Interviewer: What is the target, and where does the binder sit?

Designer: It is Cas2, a CRISPR-associated endoribonuclease from Pseudomonadota. The binder, a nanobody, is modelled against a patch of strands and neighbouring loops. All structures and outcomes here are computed rather than measured, so real binding may differ.

Interviewer: Numbering runs sequentially along each chain, without an antibody scheme.

The target is: MQADEVRFMWLMVFFDLPTRTKPQRRRANRFRQFLKKDGYIMLQFSVYARVCRGQDAVDKHVRRVRTSLPKEGSVRTLQVTDRQYGRMELMLGIAPKTEEIGSSQMVLL

The starting binder is: QVQLQESGGGLVQAGGSLRLSCAVSGINIGNIHLYWYRQAPGKQRELVAIILTGDSTDYADSAKGRFTISRDNTKNTVYLQMDNLKPEDTAVYYCNAHHDMVRYWGQGTQVTVSS

Predicted complex (target, then binder):
Amino acid sequence: MQADEVRFMWLMVFFDLPTRTKPQRRRANRFRQFLKKDGYIMLQFSVYARVCRGQDAVDKHVRRVRTSLPKEGSVRTLQVTDRQYGRMELMLGIAPKTEEIGSSQMVLL
Amino acid sequence: QVQLQESGGGLVQAGGSLRLSCAVSGINIGNIHLYWYRQAPGKQRELVAIILTGDSTDYADSAKGRFTISRDNTKNTVYLQMDNLKPEDTAVYYCNAHHDMVRYWGQGTQVTVSS
Repeated sequence: MQADEVRFMWLMVFFDLPTRTKPQRRRANRFRQFLKKDGYIMLQFSVYARVCRGQDAVDKHVRRVRTSLPKEGSVRTLQVTDRQYGRMELMLGIAPKTEEIGSSQMVLL
Repeated sequence: QVQLQESGGGLVQAGGSLRLSCAVSGINIGNIHLYWYRQAPGKQRELVAIILTGDSTDYADSAKGRFTISRDNTKNTVYLQMDNLKPEDTAVYYCNAHHDMVRYWGQGTQVTVSS
């Protein structure tokens, strides 16, 4: 009777990588390029997200992040549902703004 | 400046087809991921189809087998071919891109499927 509906999820990746030296910056850039090529979008500097269809896709992409870890620094992952992701607010310390419908605009609430 | 503009919506009978277009200006679509969302009255906006820069695609279960996302880099346009439409597909359809930490949305195009 109940076939499980496969849901879209978002895999969020948070990292803190050293960038003091030229080799460190090069390694950090390689990790960012890996994420871009692997279907992630940049939400903030060092915060990336990828849409995943179901838990199997999340698990697959967590494994891919694990195998691509930089030598130094830290990486955290968090999965959320597409509904939770859509509720994400961008907040600034001044007047709030809204994500634009029709033409582009940064959402602040 | 990046702009997205959807077109191709309309009124169609159940079982029919529509092709939505999203014309993009200000960025080369070959270098970004593109998404189609929809929002039915009184419901939360939901993700319908995805096309990644490498042309990998994915779909919501409700759309799989009936909808096809594609793009034409020479026209800088992304498409959503919708076949075997159902009344449940009635919604405003939005294309969406993410570039330089900004999420861009089109104005949306209304799709109405009569039973």

Each step alters the template, the best binder so far. Binder H98, in CDR3, rests against target I41. Does H98I push predicted affinity up or down?

Designer: Down, sharply, so it is dropped. No reliable pose emerges. Perhaps branched isoleucine cannot fit where the flat, polar ring sits.

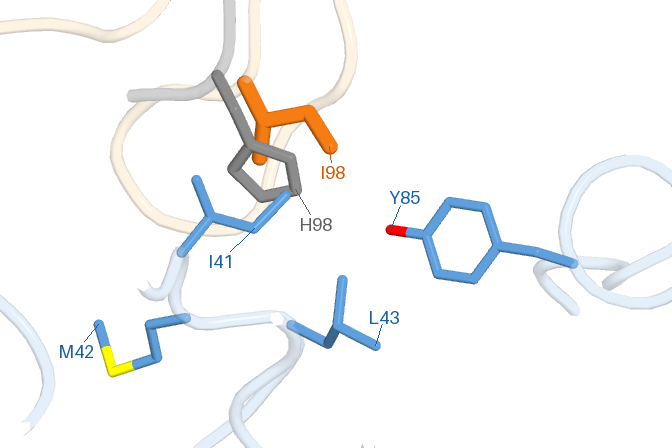
H98I near target I41, L43 and Y85, with the old side chain gray, the new one orange and target residues blue. In every panel, a dashed line is a polar contact in that particular model; the text goes by what most predictions agree on, which may be fewer bonds.

Interviewer: In CDR3, M101 lies against target M42, L43 and Q44. Would M101K be a predicted gain or loss for binding?

Designer: Neither, so methionine stays. Lysine loses M42 but keeps L43 and Q44, suggesting that its long stem can partly substitute.

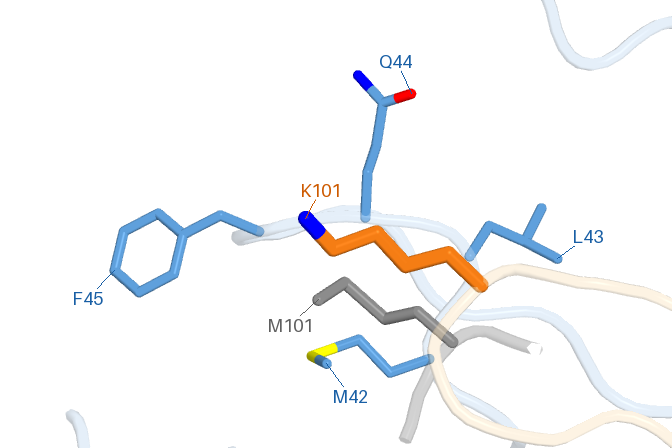
M101K beside target M42, L43 and Q44.

Interviewer: Y104, in CDR3, has no lasting target contact. Would you expect Y104L to loosen the binder's hold?

Designer: No, the predicted hold tightens, and this becomes the template. Leucine makes no lasting contact either. Binder Y35 gains target V51, while binder R103 loses its salt bridge to target E99, so the benefit may be indirect.

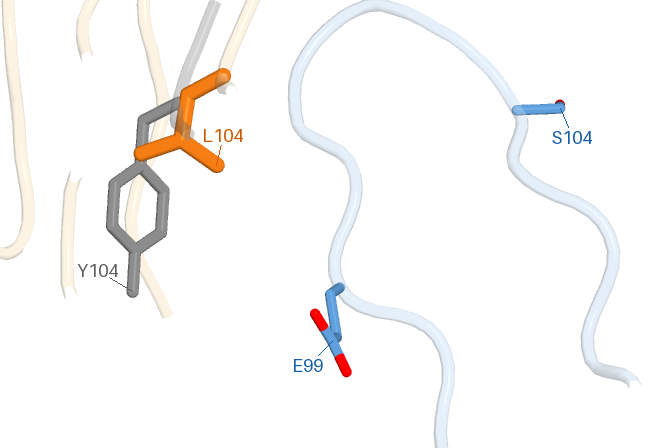
Y104L near target E99 and S104.

Interviewer: In CDR2, I50 touches target F8 and V51, while D58 touches F8 and forms a salt bridge with target R53. Does I50G with D58F weaken the modelled interaction?

Designer: Yes, greatly. The binder shifts, with phenylalanine against F8 and V51 and glycine out of contact. The ring apparently cannot make up for the lost isoleucine and charge, though either change could be responsible.

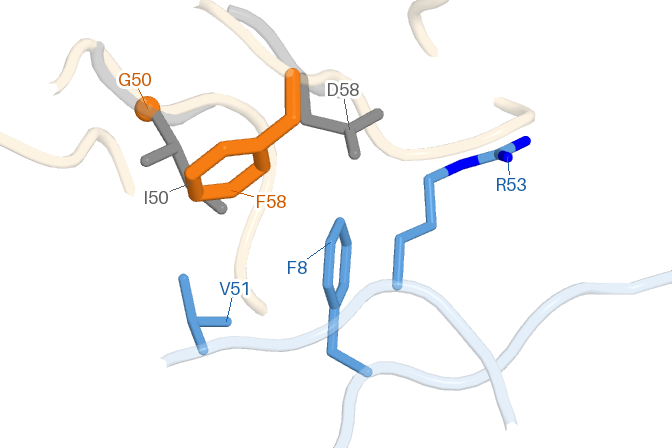
I50G and D58F beside target F8, V51 and R53.

Interviewer: H33, in CDR1, touches target G39 and I41 and hydrogen-bonds to the G39 backbone. Binder D58 still meets target F8 and R53. Tell me plainly whether H33L with D58Y helps or harms predicted binding.

Designer: Harms, badly, leaving the placement uncertain. Leucine's side chain cannot hydrogen-bond and tyrosine lacks the charge, and either might matter.

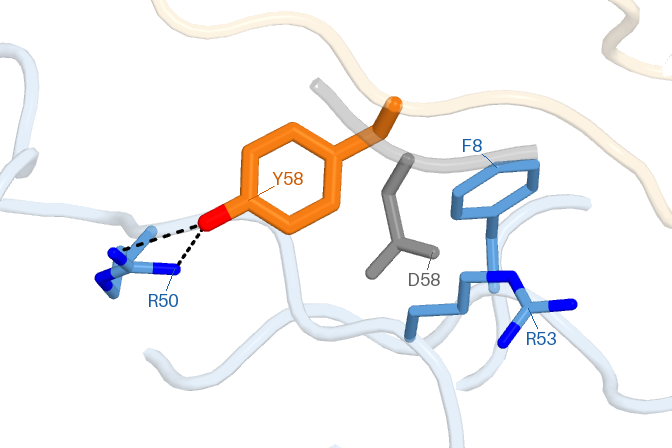
D58Y near target F8, R50 and R53.

Interviewer: Binder I50 contacts target F8 and V51, M101 contacts target M42 through Q44, and its neighbour V102 has no regular partner. Is the I50R, M101H, V102T variant predicted to bind more strongly?

Designer: No, far more weakly, without a dependable pose. Burying arginine against hydrophobic residues is one plausible cause.

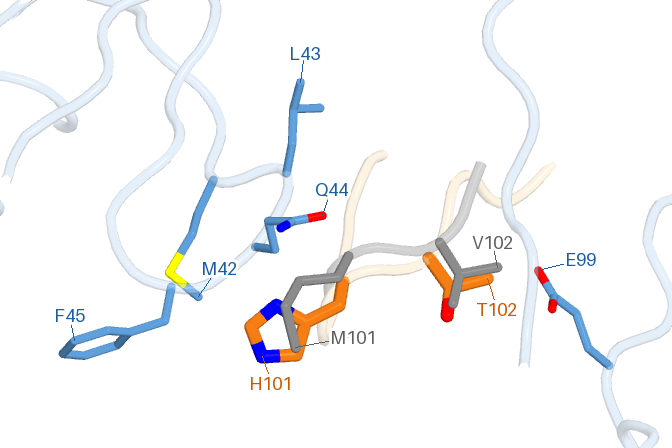
M101H and V102T near target M42, L43 and Q44.

Interviewer: In the template, H98 touches target I41 and L43, while L104 holds no contact. Do H98P and L104N move predicted affinity up or down?

Designer: Far down, and the binder has no convincing placement. Proline might distort CDR3, but its effect cannot be separated from asparagine's.

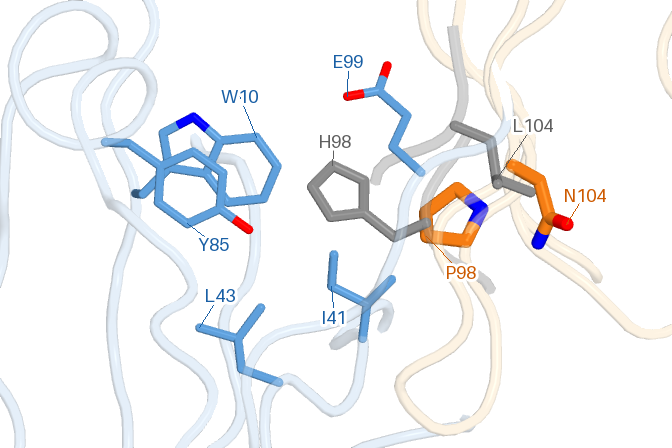
H98P and L104N near target I41, L43 and E99.

Interviewer: Binder H33 meets target G39 and I41, and Y59, in CDR2, makes a backbone hydrogen bond to target R53. Would H33T with Y59T be a computed gain or loss?

Designer: A large loss. T59 keeps the backbone bond, but T33 loses contact, and binder Y35 leaves target V51. Threonine may be too short at 33.

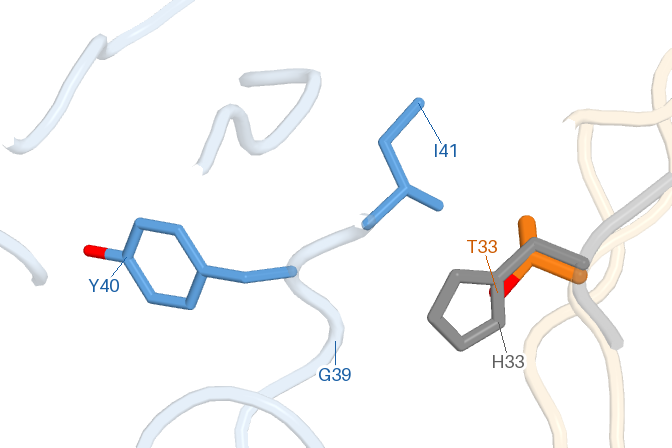
H33T beside target G39, Y40 and I41.

Interviewer: Binder L104 has no steady partner on the target. Would you expect L104E to loosen the hold?

Designer: Yes, it loosens in the prediction. Glutamate finds no partner either, and binder Y35 loses target V51, the contact that came with leucine. Leucine may help position the binding loops.

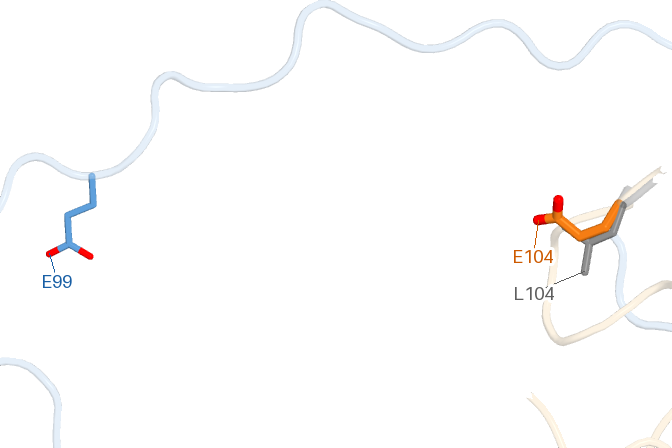
L104E near target E99.

Interviewer: Binder H33 rests on target G39 and I41, G54 in CDR2 has no regular partner, and binder M101 lies along target M42 through Q44. Do H33F, G54N and M101G weaken the predicted interaction?

Designer: Yes, greatly, and no credible pose emerges. Losing histidine's hydrogen bond or methionine's packing might explain it, but the three changes cannot be separated here.

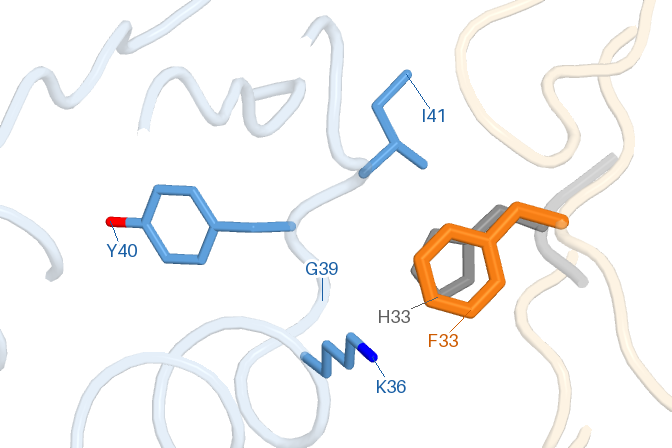
H33F near target K36, G39, Y40 and I41.

Interviewer: Y35, in CDR1, sits against target W10 and V51, and binder D58 against target F8 and R53. Tell me plainly whether Y35D with D58N helps or harms modelled binding.

Designer: Harms, severely, and no trustworthy pose remains. Putting a charge against hydrophobic residues could be costly, as could neutralizing D58.

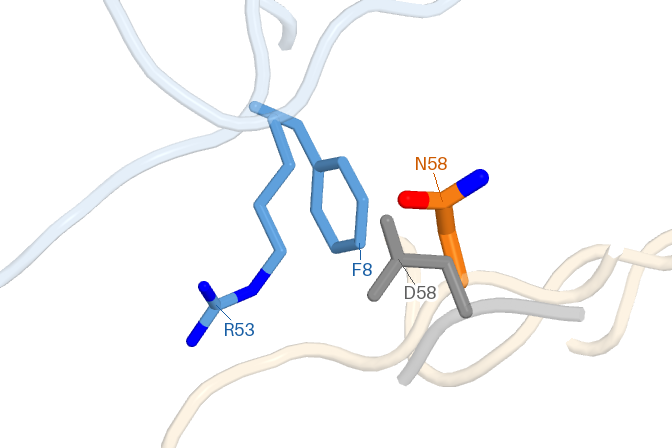
D58N beside target F8 and R53.

Interviewer: Binder H33, D58 and M101 cover the target around I41, R53 and L43, respectively. Is the H33N, D58H, M101G variant predicted to bind more strongly?

Designer: No, far more weakly. The pose is unresolved, perhaps because all three binding loops are disturbed at once.

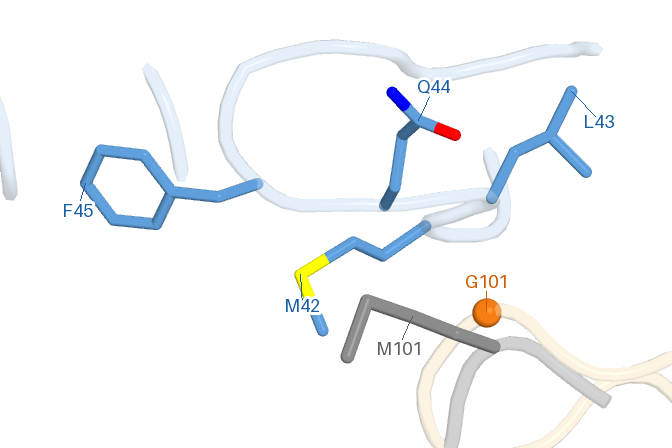
M101G near target M42, L43 and Q44.

Interviewer: L52, in CDR2, only grazes target R50, while binder D58 engages target F8 and R53. Do L52N and D58S push expected affinity up or down?

Designer: Steeply down, with no clear position for the binder. These small polar side chains may cover the target's strands too sparsely.

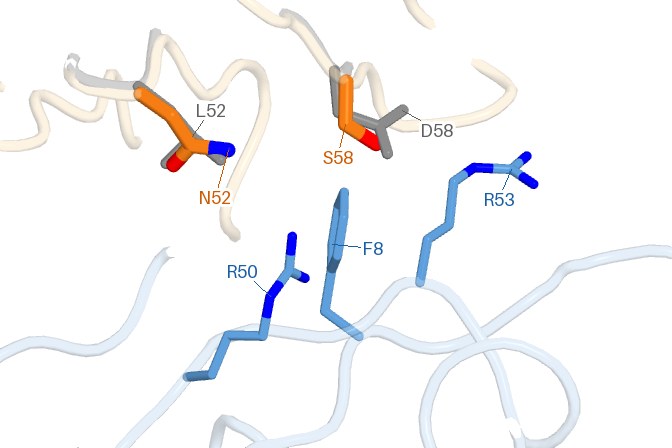
L52N and D58S near target F8, R50 and R53.

Interviewer: R103, in CDR3, leans on target Y85 in this template. Would R103I be a predicted gain or loss for binding?

Designer: A loss. The binder shifts and isoleucine holds no contact. A branched hydrophobic residue may suit this loop position poorly.

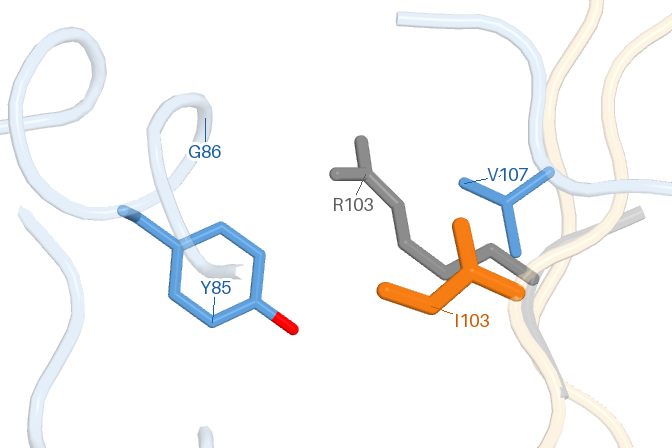
R103I near target Y85, G86 and V107.

Interviewer: Binder Y35 touches target W10 and V51, and binder L52 brushes target R50. Would you expect Y35F with L52F to loosen the hold?

Designer: No, the predicted hold tightens, and both enter the template. F35 keeps those contacts, while F52 lies against target R50 and V51. Binder R103 gains hydrogen bonds to the backbone of target Y85 and M88, although binder D58 loses its salt bridge. Broader aromatic packing may explain the gain, but neither change is tested alone.

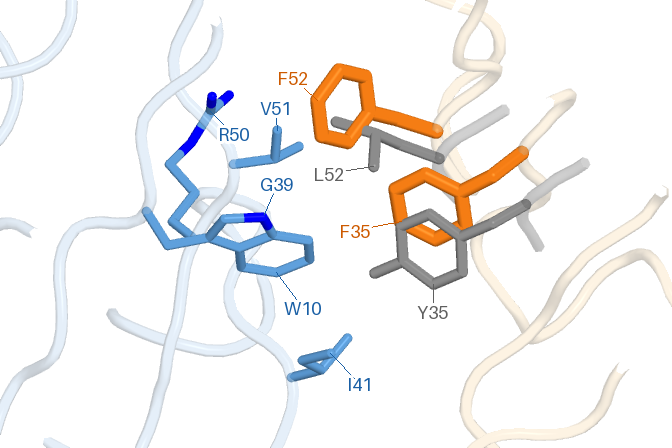
Y35F and L52F among target W10, R50 and V51.

Interviewer: Binder I50 touches target F8 and V51, G54 in CDR2 has no stable contact, and R103 hydrogen-bonds to the target backbone at Y85, G86 and M88. Do I50V, G54N and R103N weaken the modelled interaction?

Designer: No, it is predicted to tighten, and all three carry forward. V50 keeps only V51, and neither asparagine makes lasting contact. Binder H33 moves its hydrogen bond to the backbone of target K36, while binder L47 and F52 gain target V51 and G39, respectively. Other contacts are lost, so the cause is unclear.

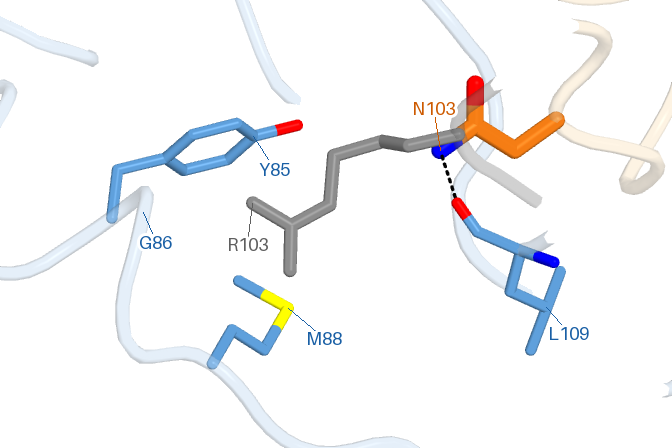
R103N near target Y85, G86 and M88.

Interviewer: N28 and G30, in CDR1, make no sustained target contact. Do N28T and G30S help or harm predicted binding?

Designer: Neither, really, so the template stays. The replacements also lie clear of the target, which probably explains it.

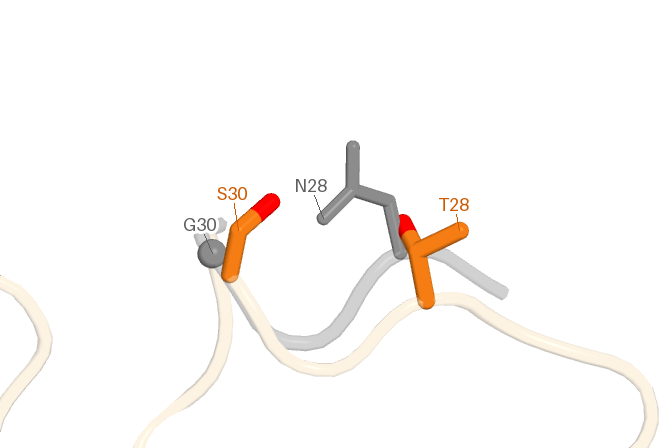
N28T and G30S, with no target residue close enough to draw.

Interviewer: Which design comes out best?

Designer: The one carrying Y35F, I50V, L52F, G54N, R103N and Y104L. It is predicted to bind far better than the start, with a confidently modelled interface.

Its sequence is: QVQLQESGGGLVQAGGSLRLSCAVSGINIGNIHLFWYRQAPGKQRELVAVIFTNDSTDYADSAKGRFTISRDNTKNTVYLQMDNLKPEDTAVYYCNAHHDMVNLWGQGTQVTVSS

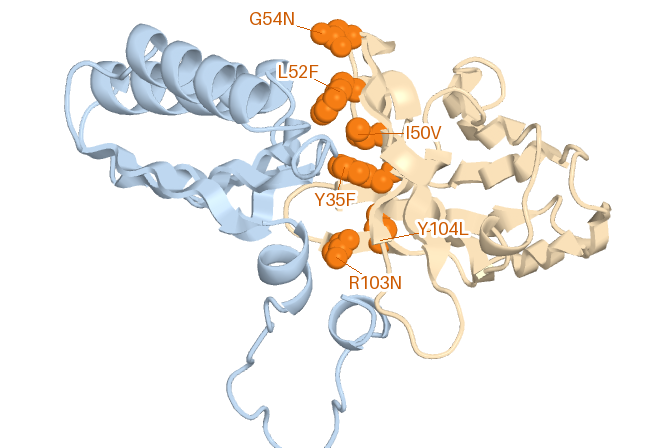
The final complex, with the target pale blue, the binder pale orange and the changed side chains as orange spheres.

Interviewer: What does this target want from a binder?

Designer: The predictions favor hydrophobic cover over target F8, W10, I41 and V51, supplied by aromatic binder residues F35 and F52 and aliphatic L47 and V50. Polar contacts surround it: binder H33 hydrogen-bonds to the target backbone, while the binder's Y59 backbone and acidic D61 engage target R53. In CDR3, the predictions favor histidine at 98, a long side chain at 101 and leucine at 104, despite its lack of direct contact.

They disfavor isoleucine at binder positions 98 and 103, and glutamate at 104. Every variant replacing H33 or D58 also fares much worse, as do those with aspartate at 35, or glycine or arginine at 50. Those changes always come with others, so the case for avoiding them is less certain.